A binder to this site on a Rap1a/Tai family immunity protein from Rhodocyclales faces a chemical problem: small nonpolar side chains sit among charged and polar ones on a mostly helical surface, and covering the first kind risks stripping water from the second.

Target: MNLNGVDFLAAWTHTEPAIRERAQLYLLGVMDASEGRAWCSYSRAKSITLHELVFASLRKTSPARLQQRASLLIESALRSSLPCKVKT

Starting antibody Fv: VH: EVQLVESGGGVVQPGGSLRLSCAASGFTFDFSLESWIRQAPGKGLEWVSGIIVDYDFTYYRDSVKGRFTISRDNSRKTLYLQMNSLRAEDTAVYYCARRQLSGFVSPQEVYWGQGTTVTVSS VL: DIVMTQTPLSLPVTPGEPASISCRSNQDLLDEDGGDYLEWYLQKPGQSPRLLIYKASNRASGVPDRFSGSGAGTDFTLRISRVEAEDVGVYYCMQDVQTPATFGQGTKVDIK

Computed backbone of the complex, before any changes:
């Protein structure tokens, strides 16, 4: 594990634009890798809405949980708002 | 010895202000969550505010947002709670608490101060 | 906010006998890795609270093994296998899965 939630959130809110861009690319990478698996789908929300959902979720996440891997926290946030349908 | 010592409590009229302090000593690791938890007379515990040491992430319960400001002076290892626009319902013993954060490992210990009393009455 | 409900609110006990306290949340406390962010605290008379259990079932440092936590999701239990006189006080459960952290109402444990 290389990036926890608190470090990711710090990068995403950093004053330096280049650091914020790295966090945004990390977020995009996690979204692309998990779409259709952990959450569904790009067709249900605009990109800005997805970023806002993840940000709001992380700011509400307890500090104890923010120690977890950022990718897992991002997936959890998206799953909570945009769950995949259960197959029958 | 690990210690948290609160101070700054007192009696104040509604609408008034107080600043609480929590001095930390004996800790060898600074990556931590520091929080204010309060307990009204005869009531249960209520989390009020928290700050992650070394990051600028602050947290508030809704009923105190805009009125209370948590901050920390890292060089003095002292946590503060600036309380403005105080109301009768803010009357409580205020505890500071410290939990060590350590990556993916859950905190094993939480330390509490002995509390400082805030009374808001006309 | 996540609501934590404790039962019973008052628990008279006889030393040497077991005791248990229930805590229920209105939302799942499970984290991404399968652990539950539920803690138990004891506030002895005239003292500050003390952590007993973290992550639902792990004893904090220095906590006697007569205390145990169990449960998952939304339903949790604190058990004291043999109550001692020093165990009197108010027990609180707390969720730490999201802010604000929230406590149950407390269970006052006292000697009969």
């Amino acid at each position: 594990m290389n990036l926890n939630g608190v470090d990711f959130l710090a990068a995403w809110t950093h004053t330096e634009p280049a650091i914020r861009e790295r966090a945004q690319l990390y977020l995009l990478g996690v979204m692309d890798a998990s779409e259709g698996r952990a959450w569904c789908s790009y067709s249900r929300a605009k990109s800005i809405t997805l970023h806002e959902l993840v940000f709001a979720s992380l700011r509400k996440t307890s500090p104890a949980r923010l120690q977890q891997r950022a990718s897992l926290l991002i997936e959890s946030a998206l799953r909570s708002s945009l769950p995949c349908k259960v197959k029958t | 010895e690990v210690q948290l010592v609160e101070s700054g409590g007192g009696v104040v009229q509604p609408g008034g202000s107080l600043r609480l302090s929590c001095a930390a000593s004996g800790f060898t690791f600074d990556f931590s969550l520091e929080s204010w938890i309060r307990q009204a007379p005869g009531k249960g515990l209520e989390w009020v505010s928290g700050i992650i040491v070394d990051y600028d992430f602050t947290y508030y319960r809704d009923s105190v947002k805009g009125r209370f400001t948590i901050s920390r002076d890292n060089s003095r290892k002292t946590l503060y709670l600036q309380m403005n626009s105080l109301r009768a319902e803010d009357t409580a013993v205020y505890y500071c608490a410290r939990r060590q954060l350590s990556g993916f490992v859950s905190p094993q210990e939480v330390y509490w101060g002995q509390g400082t009393t805030v009374t808001v009455s006309s | 906010d996540i609501v934590m409900t404790q039962t019973p609110l008052s628990l008279p006990v006889t030393p040497g006998e077991p005791a248990s306290i229930s805590c229920r949340s209105n939302q799942d406390l499970l984290d991404e890795d399968g652990g539950d962010y539920l803690e138990w605290y004891l506030q002895k008379p005239g003292q500050s609270p003390r952590l007993l259990i973290y992550k639902a079932s792990n004893r904090a440092s220095g906590v006697p093994d007569r205390f145990s936590g169990s449960g998952a999701g939304t339903d949790f239990t604190l058990r004291i296998s043999r109550v001692e006189a020093e165990d009197v006080g108010v027990y609180y459960c707390m969720q730490d899965v999201q802010t604000p952290a929230t406590f149950g109402q407390g269970t006052k444990v006292d000697i009969k």

All structures and outcomes here are computed, and none has been tested by experiment. Numbering runs sequentially along each chain, and binder residues are marked heavy or light.

Is it correct to say that the heavy Y55F variant outperforms the starting design, our first baseline?

Result: No, its predicted binding is far worse. In CDR-H2, heavy Tyr55 rests on target Val6 and Ala10 and hydrogen-bonds to Asp7. Phenylalanine lacks only the hydroxyl, yet the variant cannot be placed reliably, which suggests that this bond matters.

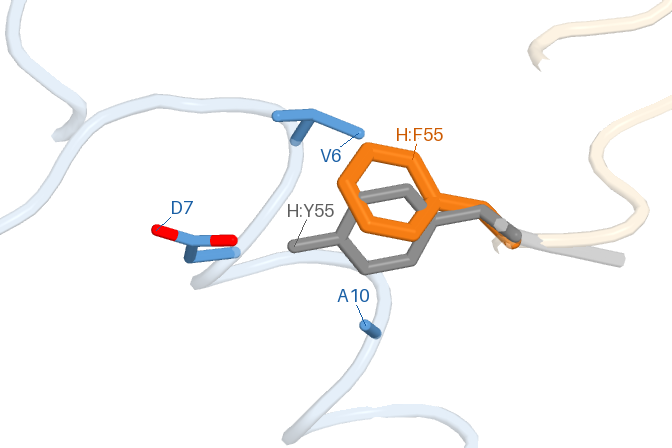
Heavy Y55F overlaid on the earlier pose, with the old side chain gray, the new one orange, and target Val6, Asp7 and Ala10 blue. In every panel, a dashed line is a polar contact in that particular model; a bond that most other predictions lack is treated as absent in the text.

Do heavy L33T, heavy F57T and light Y37R together leave binding unchanged?

Result: No, predicted binding drops sharply. Heavy Leu33 touches target Pro63, heavy Phe57 covers target Val6, Leu9 and Ala10, and light Tyr37 lies against target Ala64 and Arg65 while bonding to Gln68. No dependable pose emerges after the swaps. Lost nonpolar contact is a plausible cause, but no single swap can be blamed.

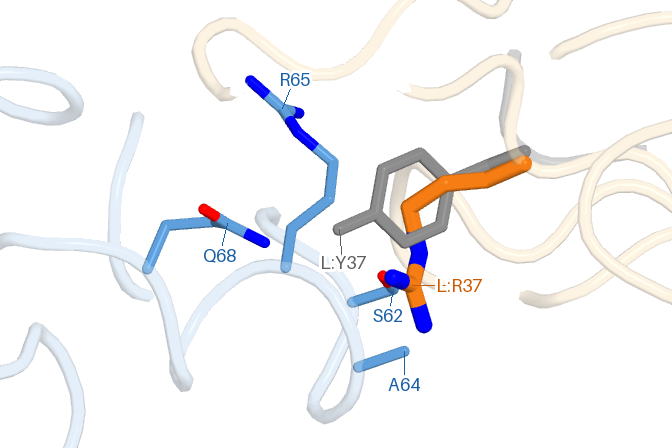
Light Y37R overlaid on the earlier pose, near target Ala64, Arg65 and Gln68.

Would you call the light D96F variant a stronger or weaker binder?

Result: Stronger, by prediction. This CDR-L3 position keeps its backbone hydrogen bond to target Ser62, and the ring adds contact with Ser62, Pro63 and Ala64. That apparently outweighs a lost hydrogen bond from light Gln98 to target Lys60. This variant becomes the baseline.

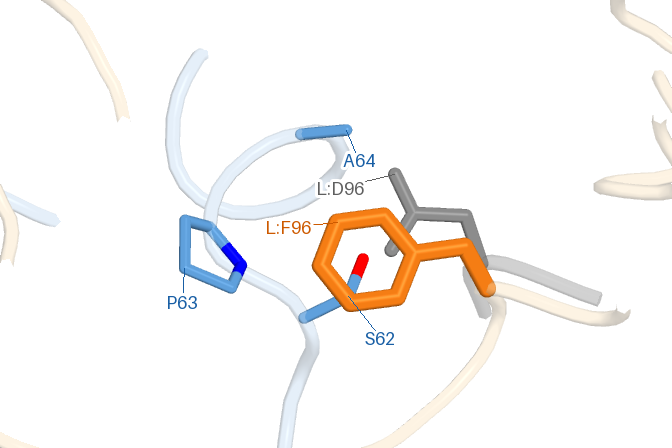
Light D96F beside target Ser62, Pro63 and Ala64.

Does light T99W make a better binder?

Result: No, it is predicted to make a much worse one. Light Thr99 in CDR-L3 bonds to the backbone of target Lys60 through both its own backbone and its hydroxyl. With tryptophan the pose is uncertain, perhaps because the hydroxyl is gone or the ring does not fit.

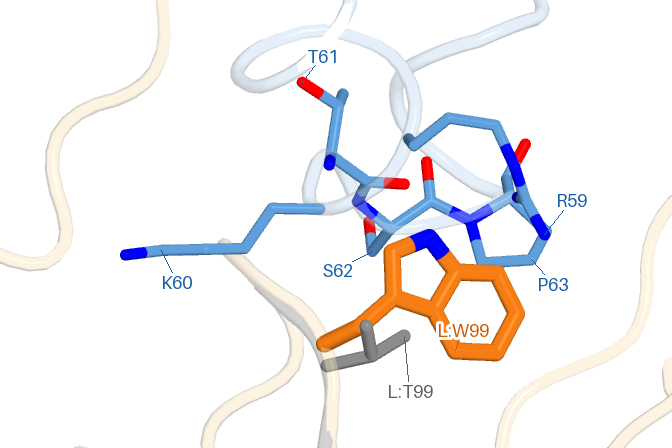
Light T99W overlaid on the earlier pose, along target Arg59 to Pro63.

How does light V97F compare with the baseline in affinity?

Result: It outperforms the baseline in predicted affinity and is carried forward. Both residues lie against target Arg65 and make backbone hydrogen bonds to Ser62 and Arg65, while light Glu32 loses a bond to target Ser76. The ring may cover the arginine better, but the contacts alone do not explain the gain.

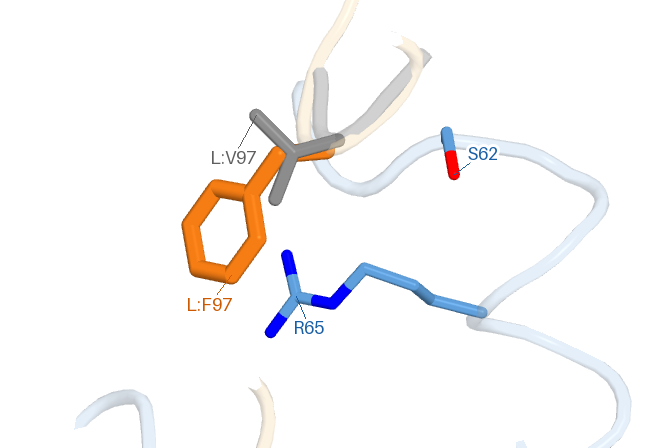
Light V97F beside target Ser62 and Arg65.

Is it correct to say that heavy F31Y with heavy L33F outperforms the baseline?

Result: Yes, predicted binding improves, and both CDR-H1 swaps are kept. Heavy position 31 still touches target Val6, heavy position 33 still meets target Pro63, and heavy Leu101 gains a backbone hydrogen bond to target Gln67. Aromatic rings often stack well on proline, though neither swap is isolated here.

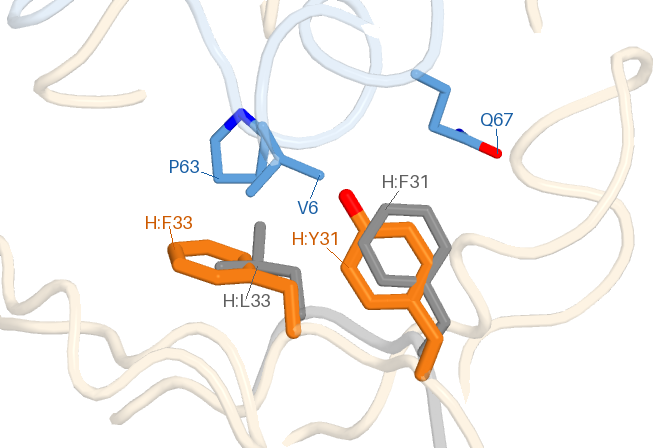
Heavy F31Y and L33F with target Val6, Pro63 and Gln67.

Does heavy Y55L leave binding unchanged?

Result: No, predicted binding goes down. Leucine touches target Leu9 and Ala10 but gives up Val6 and the bond to Asp7, and heavy Phe57 trades target Val6 and Ala10 for Arg59. The missing hydroxyl again seems costly, although the contacts do not say why phenylalanine fares worse.

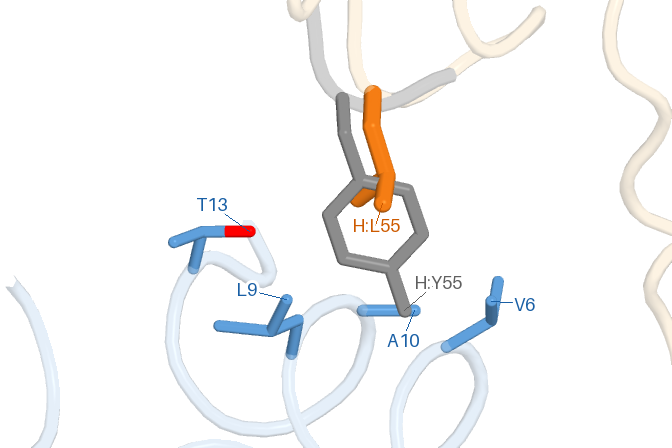
Heavy Y55L near target Val6, Leu9 and Ala10, with the old binder overlaid on the new pose.

Would light G34L give a stronger or weaker binder?

Result: Much weaker, as modelled. Light Gly34 in CDR-L1 only grazes target Gln68. Leucine makes fuller contact there, but light Asp31 stops resting against target Arg65. A side chain here may disturb a loop shape that depends on glycine.

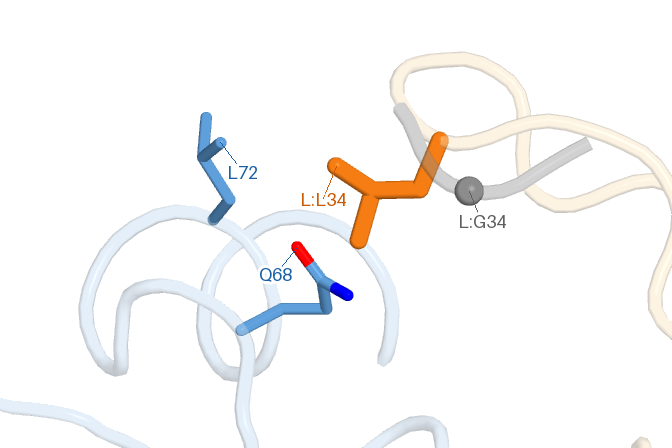
Light G34L beside target Gln68 and Leu72.

Do heavy Y55V, light D31R and light Y37W make a better binder?

Result: No, the prediction is a far worse one. Heavy Val55 keeps only target Val6. Light Arg31 replaces a salt bridge to target Arg65 with a like charge that hardly reaches it. Light Trp37 still covers target Ala64 and Arg65, but both light swaps forfeit hydrogen bonds to target Gln68. Any of these losses could contribute.

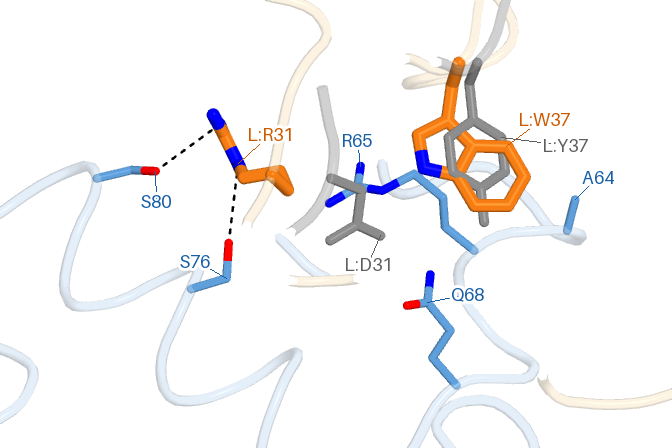
Light Y37W and D31R near target Ala64, Arg65 and Gln68.

How does light Q98K compare with the baseline in affinity?

Result: Its predicted affinity falls short. Glutamine lies against target Lys60, whereas lysine only brushes Lys60 and Ser62. Repulsion between the positive charges is a likely reason.

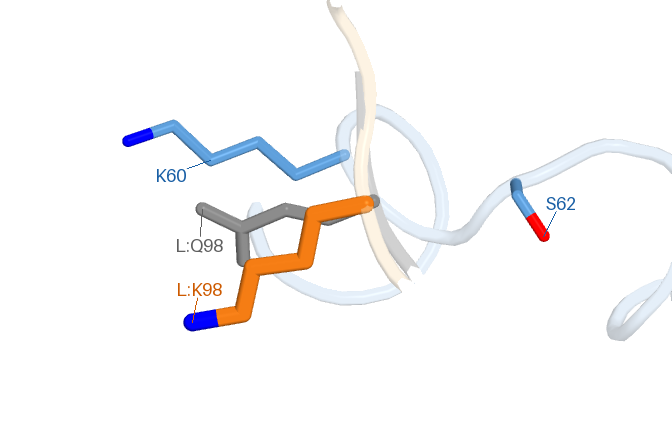
Light Q98K beside target Lys60 and Ser62.

Is it correct to say that light F97H outperforms the baseline?

Result: No, it is predicted to underperform. Histidine keeps the backbone bonds and the contact with target Arg65, and even adds a hydrogen bond to it. A nonpolar ring seems to suit this position better, perhaps because the new bond does not repay the cost of shedding water.

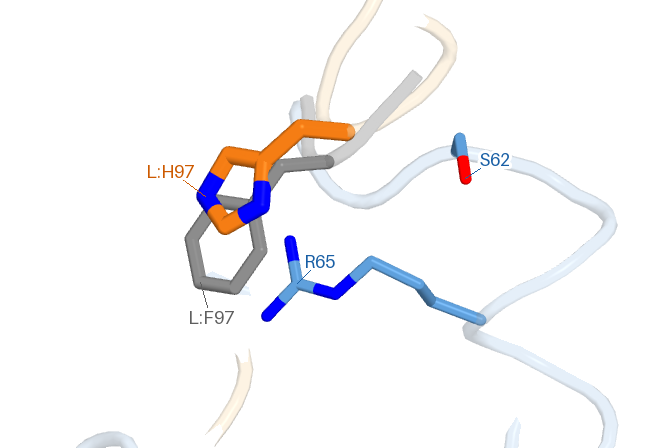
Light F97H beside target Ser62 and Arg65.

Do heavy Y59F and light G34N leave binding unchanged?

Result: No, computed binding falls steeply. Heavy position 59 still touches target Pro63. Light Asn34 gains a hydrogen bond to target Gln68, but light Asp31 again loses its packing against target Arg65. The parallel with light G34L points to the glycine, without clearing the heavy swap.

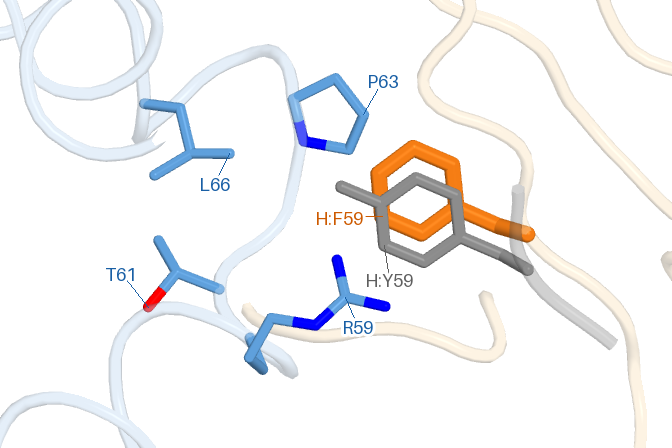
Heavy Y59F among target Arg59, Thr61, Pro63 and Leu66.

Would heavy Y31F, Y55E and G103F together give a stronger or weaker binder?

Result: Far weaker, by prediction. Heavy Phe31 retains target Val6, and heavy Phe103 reaches target Asn4 where glycine has no steady partner, but heavy Leu101 leaves target Gln67. Heavy Glu55 puts a negative charge beside target Asp7 in place of a hydrogen bond, a likely but unisolated penalty.

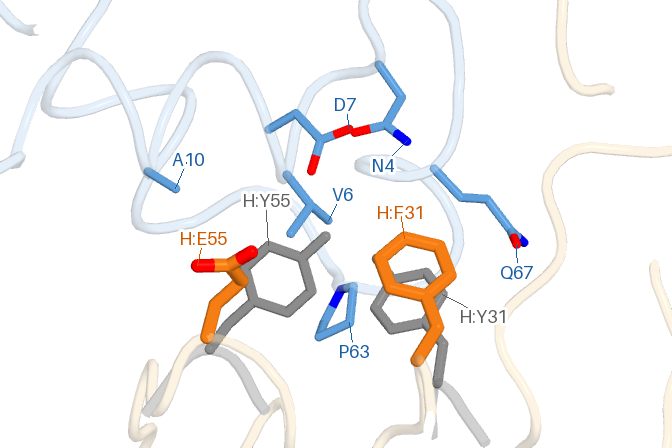
Heavy Y55E and Y31F near target Asn4, Val6, Asp7 and Ala10.

Do light E32V, F96D and Q98D make a better binder?

Result: Yes, they are predicted to, and the variant becomes the baseline. Light Val32 exchanges a salt bridge to target Arg79 for contact with Gln68 and Leu72. Light Asp98 stays against target Lys60 and adds salt bridges to Lys60 and Arg65. Light position 96 reverts to aspartate, keeping its backbone bond but losing the ring's contacts. The gains seem to outweigh that loss, though their separate shares are unknown.

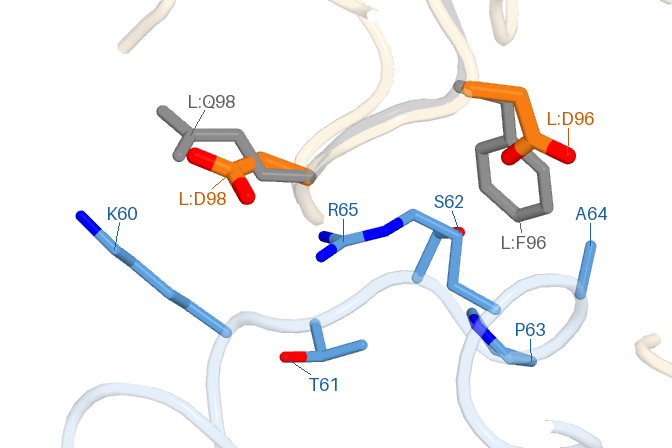
Light F96D and Q98D along target Lys60 to Arg65.

How does heavy Y55L with heavy F57I compare with the baseline in affinity?

Result: It falls short in predicted affinity. Heavy Leu55 holds only target Ala10, and heavy Ile57 only target Leu9. Both lose target Val6, and the bond to Asp7 disappears, suggesting that the smaller side chains cannot span this helix.

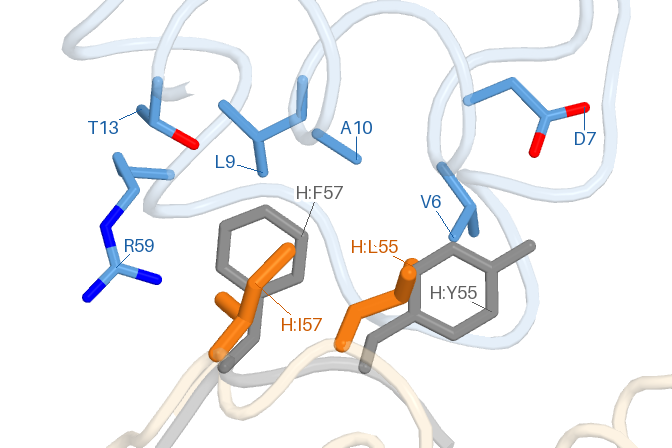
Heavy F57I and Y55L near target Val6, Asp7, Leu9 and Ala10.

Is it correct to say that heavy S102N outperforms the baseline?

Result: No, predicted binding is on par, so the baseline stands. This CDR-H3 position loses its backbone hydrogen bond to target Gln67 and now only skims it, while heavy Phe104 gains contact with target Gln68, possibly in compensation.

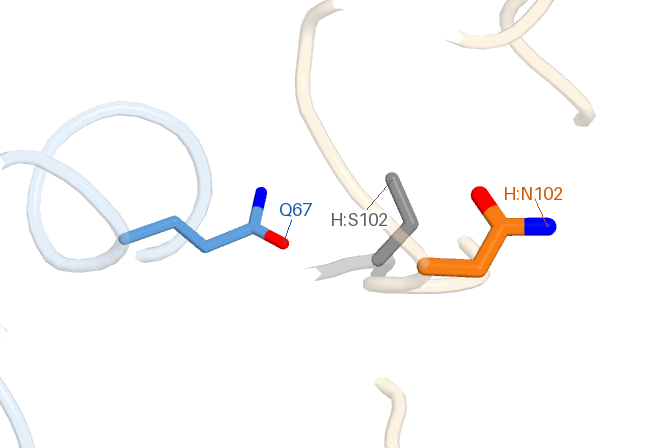
Heavy S102N beside target Gln67.

The best design carries heavy F31Y and L33F with light E32V, V97F and Q98D. It is predicted to bind far better than the start, and its interface is modelled with confidence.

Final design: VH: EVQLVESGGGVVQPGGSLRLSCAASGFTFDYSFESWIRQAPGKGLEWVSGIIVDYDFTYYRDSVKGRFTISRDNSRKTLYLQMNSLRAEDTAVYYCARRQLSGFVSPQEVYWGQGTTVTVSS VL: DIVMTQTPLSLPVTPGEPASISCRSNQDLLDVDGGDYLEWYLQKPGQSPRLLIYKASNRASGVPDRFSGSGAGTDFTLRISRVEAEDVGVYYCMQDFDTPATFGQGTKVDIK

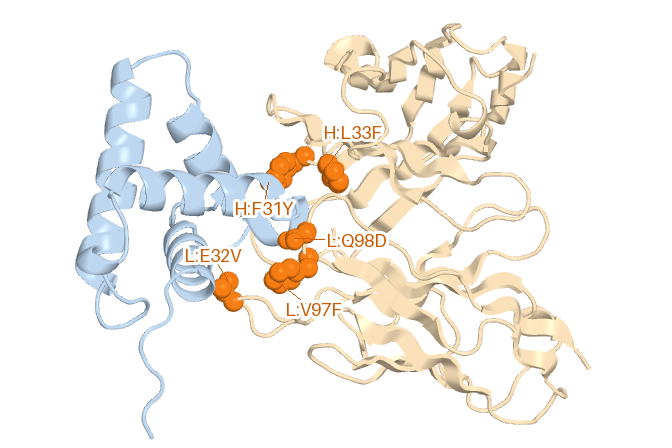
The final complex, with the target pale blue, the binder pale orange, and side chains that differ from the start as orange spheres.

The predictions favor aromatic cover for the target helix from Val6 to Ala10, with heavy Tyr55 bonding to target Asp7 and heavy Phe57 alongside. Target Pro63 appears to suit nonpolar neighbors such as heavy Phe33 and Ile52. A ring at light 96 also helps there, although the best design does without it.

Along target Lys60 to Arg65, they favor CDR-L3 backbone hydrogen bonds, a nonpolar ring at light 97 and threonine at light 99. Acidic residues at light 31 and 98 complement the target's positive charges, while light Tyr37 and Val32 meet target Gln68, though the support for these comes mostly from combined swaps.

The predictions argue against replacing heavy Tyr55 or light Gly34, adding bulk at light 99, and facing target Lys60 or Arg65 with positive charge. An added contact or hydrogen bond does not by itself ensure better predicted binding.